User: The target is the mitotic checkpoint protein BUB3.3 from Arabidopsis thaliana: MSGDRLEFENPIEDAVSRLRFSPQSNNLLVASWDSYLRLYDVESSSLSLELNSQAALLDCCFENESTSFTSGSDGFIRRYDLNAGTVDTIGRHDDISTSIVYSYEKGEVISTGFDEKIKFWDTRQRESLVFSTDAGGAVGCVTVSGNNLVVCVDASMHIYDLRNLDEAFQSYASQVEVPIRCITSVPYSRGYAVGSVDGRVAVDFPNTSCSSEIKYSFRCHPKSRNGRLDGVCINAIEFSPCGSGTFVTGDNEGYVISWNAKSRRRLNELPRYSNSIASLAFDHTGELLAIASSHTYQDAKEKEEAPQVFIHRL

The starting nanobody is: QVQLQESGGGLVQPGGSLRLSCAASGFTFTSYAMSWVRQAPGEGREWVSSISWSGGSTYYADSVKGRFTIARDNVKNTLYLLMDSLKSDDTAVYYCAKHSYGLPWSRFDYWGQGTQVTVSS

In silico complex, binder last:
């Protein structure tokens, strides 16, 4: 296992669902099924706060250094005041809320849920819910980049133009042809990288007119290496912010592997972690990688040893 | 204090139907997924069915799929299991179980006392 293990005042008691670095600092959010949102200052190696809620937290995001949000197993969307150490609710999905992201372009929180809705929240308004639309199916993962929102439904990307939400979403079939488990935007292009439930990565370029943007896919592990018929689920995929084309994958066998999307080469593999890799996050400089070694509840054969969070220096 | 009270069990002929109920109190019912679990004499507990906190997602063991229906009434704080086409293999004590979260694949944390279902000719 590589990196420095983080310590918390209340030990993590259940799955880590999401790690997020602040876009402006080394503050790290840790969302967990144990109902705590934790804020850790990686630079000072200190826990800044732990805020308890009454539901498993399934995703989190920063608005800014003072404000964050979570989605939860009870459908509530919660807002956290990171300075005052308080939490309140701003609305609710009609079922489990699985994903939450912040659009800096719109200044809005975007959430998805098992009610197959995409909901848009603006806390500057008296009524926080400002728009709701159909996701077109059960959402597996979400990313937002500029004016585009991408919502993954099975093997398809449903692409919404945030400037014109009145129009129907664009459906784009991913090369993986099996359910997409994770997605991230390619930082130097209009592309997206996805990880699948069966251990594949695809880099896709919906609507590209650039001849150098050629889609491709590959398996992270040879089938014989893992010994499984279905491959090893890719739970997390993240690009370094440095523009070099470096990205990392995290999977259900506890492997963290780095790749270069421009050269299409496998770069490095960290020593295997004891649990699945549930989440990965780069800090804003690309010098730090946060790694959640945690069960995900996505595979009945997963180990459920104590969840841990590591900071790996690059 | 969490309380789960099952009712509606009894003796029924093969091919018959029963409706089980579980009255829930002592917690916010709409925050948690619920399940039915059964135990035949001398056997371990067998998961039967689960339902998300809203009732929007339902799940069934292969042995009961198509014959059993799970439902919940979030106004009355009651969980139901409608059992049709009952077989002798369905004979068991049926337990209402509360999940730790609103997700139907999360851990159980509380159980009821159970209600006996007996299917015999």
């Amino acid at each position: 296992m590589s990196g420095d293990r983080l310590e918390f005042e209340n030990p993590i008691e259940d799955a880590v669902s999401r790690l997020r670095f602040s876009p402006q600092s080394n503050n790290l959010l840790v969302a967990s099924w144990d109902s705590y949102l934790r804020l850790y200052d990686v630079e000072s190696s200190s826990l800044s706060l732990e805020l308890n809620s009454q539901a498993a937290l399934l995703d989190c995001c920063f608005e800014n250094e003072s404000t964050s949000f979570t989605s939860g197993s009870d459908g509530f969307i919660r807002r956290y005041d990171l300075n005052a150490g308080t939490v309140d609710t701003i609305g609710r999905h009609d079922d489990i809320s699985t994903s939450i992201v912040y659009s800096y372009e719109k200044g809005e929180v975007i959430s998805t849920g098992f009610d197959e809705k995409i909901k848009f929240w603006d806390t500057r308004q008296r009524e926080s819910l400002v728009f709701s639309t159909d996701a077109g199916g059960a959402v597996g993962c979400v990313t937002v980049s500029g004016n585009n929102l991408v919502v993954c439904v099975d093997a398809s990307m449903h692409i919404y133009d945030l400037r014109n939400l009145d129009e129907a979403f664009q459906s784009y079939a991913s090369q993986v042809e099996v359910p997409i488990r994770c997605i991230t935007s390619v930082p130097y292009s209009r592309g997206y990288a996805v990880g699948s439930v069966d251990g594949r990565v695809a880099v896709d370029f919906p609507n590209t007119s650039c001849s150098s943007e050629i889609k491709y896919s590959f398996r992270c592990h040879p089938k014989s290496r893992n010994g499984r018929l279905d491959g090893v689920c890719i739970n997390a995929i993240e690009f370094s912010p440095c523009g070099s084309g470096t990205f990392v994958t995290g999977d259900n066998e506890g492997y963290v592997i780095s790749w270069n999307a421009k050269s299409r080469r496998r770069l490095n593999e960290l020593p295997r972690y004891s649990n699945s890799i549930a989440s990965l996050a780069f800090d804003h400089t690309g010098e730090l990688l946060a790694i959640a070694s945690s069960h995900t509840y996505q595979d009945a054969k997963e180990k459920e040893e104590a969840p841990q969070v590591f900071i790996h220096r690059l | 204090q969490v309380q789960l009270q099952e009712s509606g069990g009894g003796l029924v002929q093969p091919g018959g139907s029963l409706r089980l109920s579980c009255a829930a109190s002592g917690f916010t019912f709409t925050s948690y997924a619920m399940s039915w679990v059964r135990q035949a004499p001398g056997e371990g507990r067998e998961w039967v069915s689960s339902i998300s906190w809203s009732g929007g997602s339902t799940y069934y063991a292969d042995s009961v799929k198509g014959r059993f229906t799970i439902a919940r009434d979030n106004v009355k704080n009651t969980l139901y299991l409608l059992m049709d086409s009952l077989k002798s293999d369905d004979t068991a004590v049926y337990y209402c179980a509360k999940h730790s979260y609103g997700l139907p694949w999360s851990r159980f944390d509380y159980w009821g006392q159970g209600t006996q279902v007996t299917v015999s000719s």

How does it sit?

Expert: All structures and outcomes here are computed, not measured. Numbering is sequential along each chain, not by antibody convention.

In CDR3, Y101, L103 and W105 surround target W33 and cover a hydrophobic patch including A56, L58, I96 and F114. Binder R107 forms salt bridges with target D14 and E304. In CDR2, S52 and S54 hydrogen-bond to target D95, and W53 to the target backbone at S73.

User: What does T30->E do in the binder's CDR1?

Expert: The T30 backbone hydrogen-bonds to target R92. Computed binding stays about level, so the start remains the running best. Glutamate finds no lasting partner, suggesting that the bond matters little.

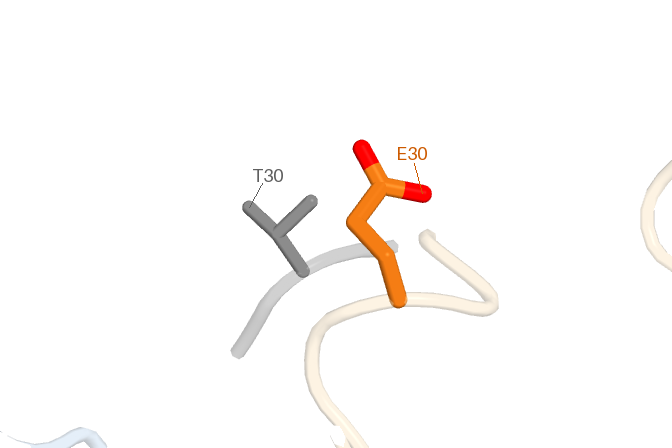
T30->E, with the old side chain gray and the new one orange; target residues, otherwise blue, are too distant to appear. Here and below, any dashes link polar atoms that lie close in one sampled model; some don't hold up in repeat predictions, and the text doesn't count them.

User: And T30->S with G102->A?

Expert: T30 bonds to target R92, while G102 in CDR3 grazes target S73 and I96. This mutant comes out behind in the prediction. Its placement is uncertain, so contacts cannot explain why, though the loop may need glycine's flexibility.

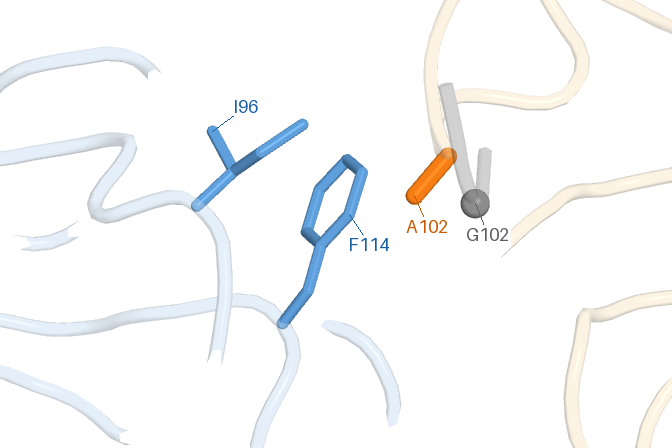
G102->A near target I96 and F114, with the old binder overlaid on the new pose.

User: What about T30->S with A33->S?

Expert: Unlike T30, binder A33 has no stable target contact. Predicted binding is essentially unchanged, and the pose is too uncertain to interpret.

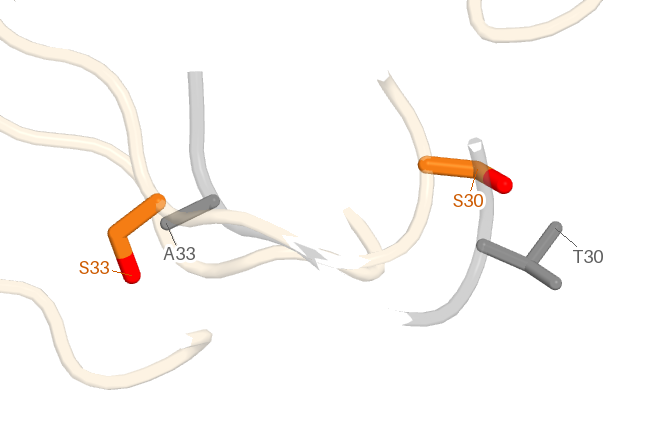
T30->S and A33->S, with no target residue near enough to draw.

User: And T30->S with S100->R?

Expert: T30 has its backbone bond, and S100 in CDR3 has no regular partner. The prediction is roughly a tie, so the start stays. S30 loses the bond, R100 forms a salt bridge with target D14, and binder S106 meets target W33. The cost of pulling charges out of water may offset the new pairing.

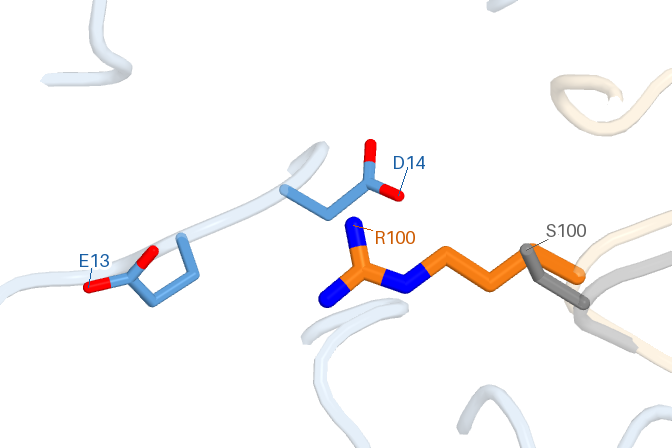
S100->R beside target E13 and D14.

User: How do Y59->F and L103->I fare?

Expert: Y59 in CDR2 brushes target F114, and L103 rests on target W33, L58, S73 and I96. Computed binding goes up sharply, making this the running best.

Both new residues keep the same partners, while the binder's S57 backbone bonds to target D95 and R107 settles against target Y297. Isoleucine's earlier branching or the loss of tyrosine's hydroxyl may seat the loops better, but neither replacement is isolated.

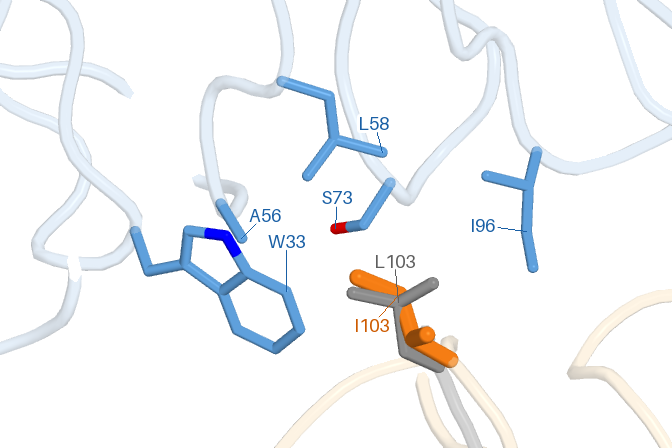
L103->I among target W33, A56, L58, S73 and I96.

User: From there, what about T30->S, F59->H and I103->L?

Expert: T30 now lacks a steady partner, F59 skims target F114, and I103 covers the hydrophobic patch. These replacements are predicted to diminish binding greatly. No reliable pose emerges, but the mutant alters both positions behind the previous gain, restoring leucine and making 59 more polar.

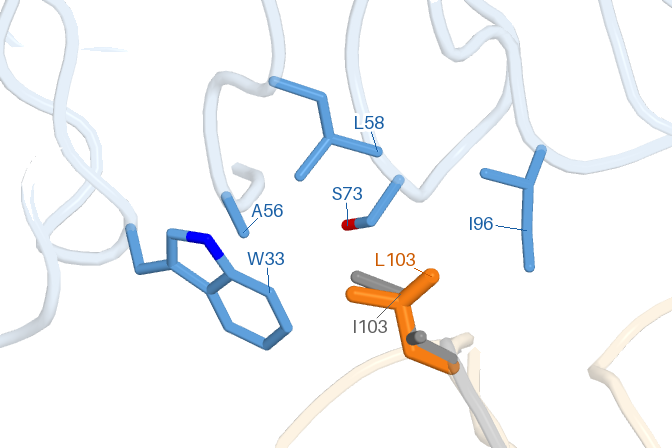
I103->L with target W33, L58 and I96.

User: And T30->S, F59->Y and I103->F?

Expert: Again T30 is free, F59 is near target F114, and I103 is on the patch. This mutant probably comes out behind in the prediction and is not kept. F103 adds target A56 and Y59 still grazes F114, but binder R107 stops leaning on target Y297. The bulky ring at 103 may shift the loop.

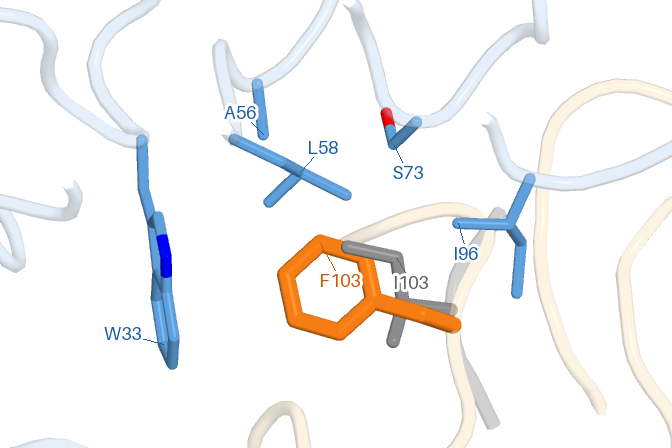
I103->F with target W33, A56, L58 and I96.

User: What happens with T30->S, Y32->F, S100->K, I103->M and S106->A?

Expert: I103 lies on the patch, S106 lightly touches target W33 and Y297, and the others have no persistent contact. Together the replacements are expected to help slightly, and all enter the running best.

K100 forms a salt bridge with target D14, and M103 lies against target W33, A56 and I96. Binder Y101 and W105 gain packing, while S30 and F32 remain free and A106 brushes target W33. Charge pairing and methionine's flexibility may contribute, though the credit cannot be divided.

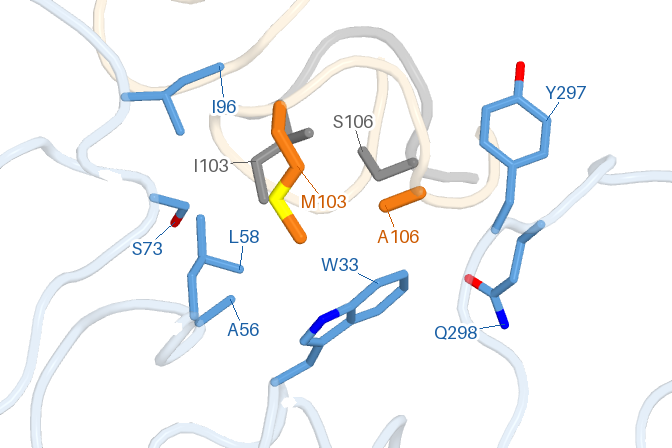
I103->M and S106->A with target W33, A56, I96 and Y297.

User: What about F32->Y, F59->W and M103->I?

Expert: F32 has no partner, F59 now rests on target F114, and M103 covers the patch. Computed binding goes down. W59 keeps that contact, and I103 trades target A56 for L58 and S73. CDR2's hydrogen bonds rearrange, with S57 leaving target D95, which may reflect a poorer fit.

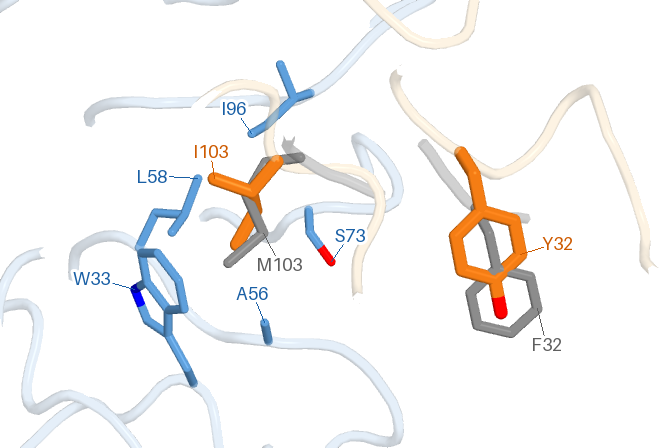
M103->I and F32->Y, with target W33, A56, L58 and S73.

User: And F27->G, G56->K and S57->I?

Expert: F27 has no lasting contact, G56 grazes target D95, and S57 hydrogen-bonds to it. Predicted binding hardly moves, so the running best stands. K56 forms a salt bridge with target D94, and I57 meets target F114 as binder F59 loses its packing there. Gains and losses plausibly cancel.

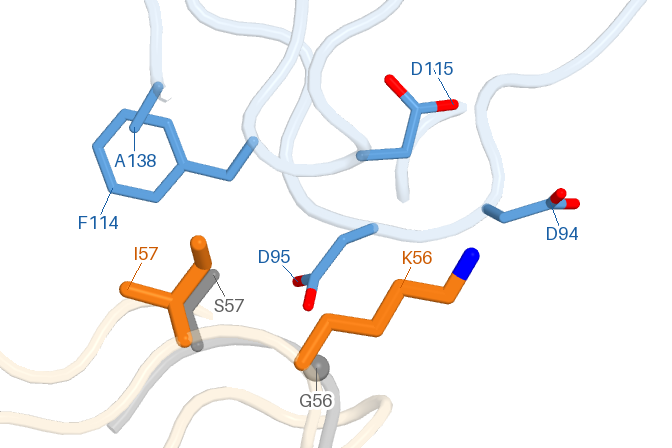
S57->I and G56->K near target D94, D95, F114 and D115.

User: What do F32->Y and M103->I do by themselves?

Expert: F32 is free, and M103 touches target W33, A56 and I96. The pair is expected to hurt. I103 keeps target W33 but exchanges A56 and I96 for L58 and S73, and binder W105 also loses target I96. Altered coverage of the patch may be responsible, and the decline does not require W59.

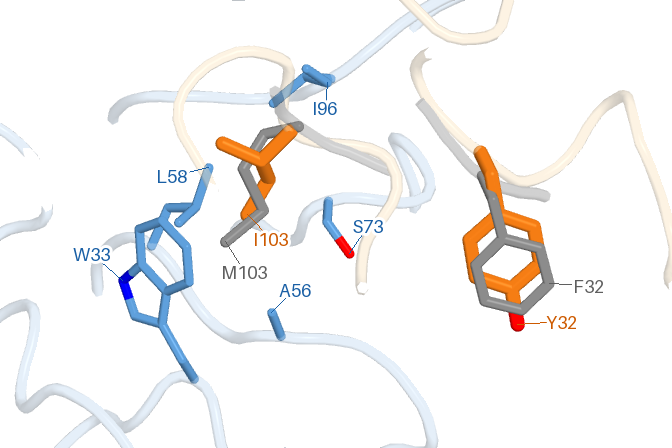
M103->I and F32->Y, with target W33, A56 and I96.

User: How about G56->K with S57->V?

Expert: G56 skims target D95, and S57 bonds to it through backbone and side chain. This mutant comes out slightly ahead in the prediction and becomes the running best.

K56 lies along target E116, V57 nestles against target F114 and A138, and the binder's S54 backbone picks up target D95. Valine, smaller than isoleucine, may fit without displacing binder F59, although the isoleucine mutant also carries F27->G.

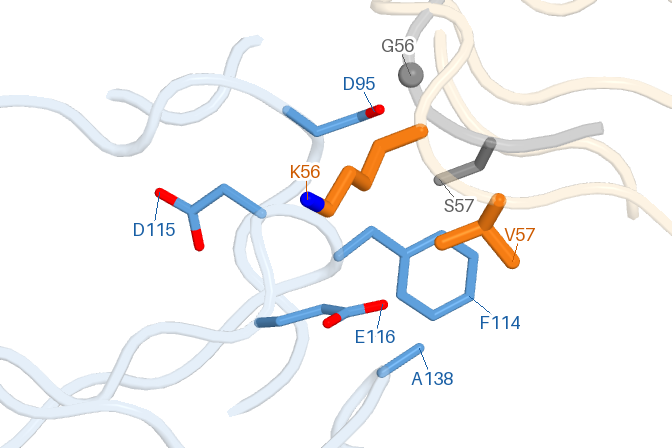
S57->V and G56->K near target D95, F114, E116 and A138.

User: And F32->Y, M103->I and Y110->V?

Expert: Only M103 engages the target, now at W33, A56, L58 and I96. Computed binding goes down slightly. I103 again gives up target A56 and I96, and binder V57 loses target A138, which may explain the dip. Y32 and V110 find no partners.

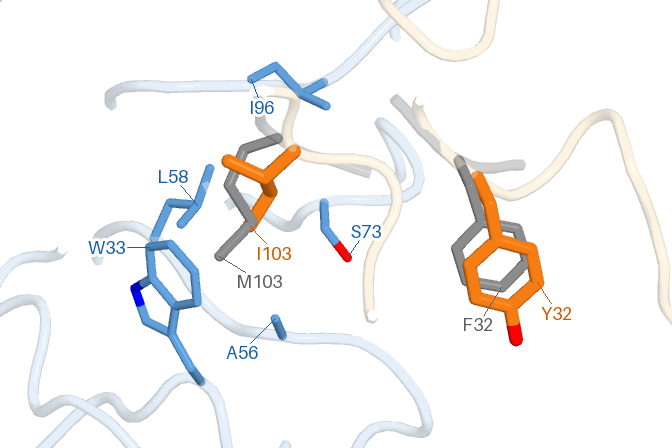
M103->I and F32->Y, with target A56, L58 and I96.

User: What about M103->I with R107->K?

Expert: M103 spans the patch, while R107 hydrogen-bonds to target Y297 and pairs with target E304. The prediction is about even, leaving the running best in place.

K107 keeps the salt bridge. I103 loses target A56 and I96, but new packing by binder K56, W105 and A106 may compensate. Alternatively, F32->Y may contribute to the earlier losses, although it makes no steady contact itself.

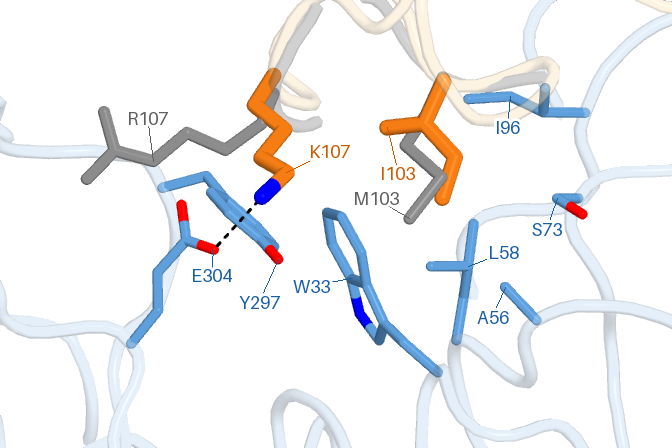
M103->I and R107->K with target W33, L58, Y297 and E304.

User: And K56->G, V57->S and H99->Y?

Expert: K56 touches target E116, V57 touches target F114 and A138, and H99 has no stable partner. The mutant falls far behind in the prediction.

S57 regains target D95 and Y99 finds no partner, but binder K100 loses its salt bridge to target D14. Since the replacements at 56 and 57 undo only a slight gain, H99->Y is the likely main cause, perhaps by reshaping CDR3.

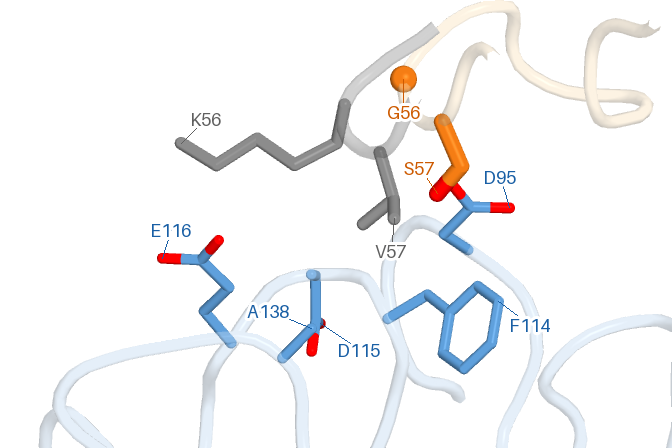
V57->S and K56->G near target D95, F114, E116 and A138.

User: Which design is best overall?

Expert: The one carrying T30->S, Y32->F, G56->K, S57->V, Y59->F, S100->K, L103->M and S106->A. It comes out far ahead of the start in the prediction, with a confidently modelled interface.

Its sequence is: QVQLQESGGGLVQPGGSLRLSCAASGFTFSSFAMSWVRQAPGEGREWVSSISWSGKVTFYADSVKGRFTIARDNVKNTLYLLMDSLKSDDTAVYYCAKHKYGMPWARFDYWGQGTQVTVSS

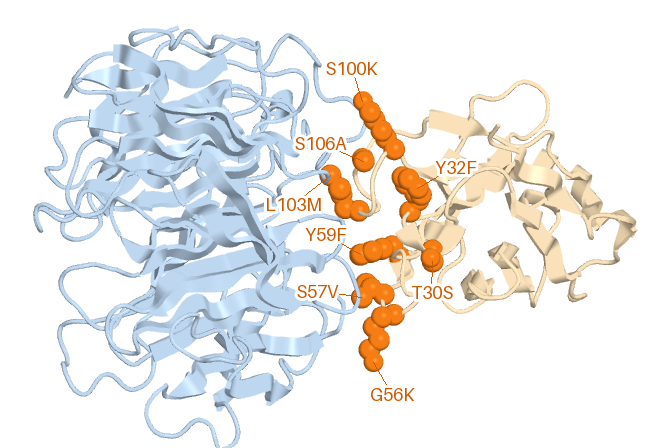
The final complex, with the target pale blue, the binder pale orange and side chains that differ from the start as orange spheres.

User: What does this target want from a binder?

Expert: The predictions favor a hydrophobic center with polar partners for its acidic rim. Binder Y101 and W105 flank target W33, with methionine or, in some combinations, isoleucine at 103. Nonpolar V57, F59 and P104 cover target F114.

Around that center, the hydroxyls of binder S52 and S54 hold target D95, with aromatic W53 alongside. Positive side chains at binder 100 and 107 meet target D14 and E304, though an added salt bridge does not guarantee a predicted gain.

The predictions disfavor mutants containing H99->Y, G102->A, F32->Y, histidine or tryptophan at 59, and leucine or probably phenylalanine at 103. Each appears alongside other replacements, so these cautions apply most firmly to the combinations.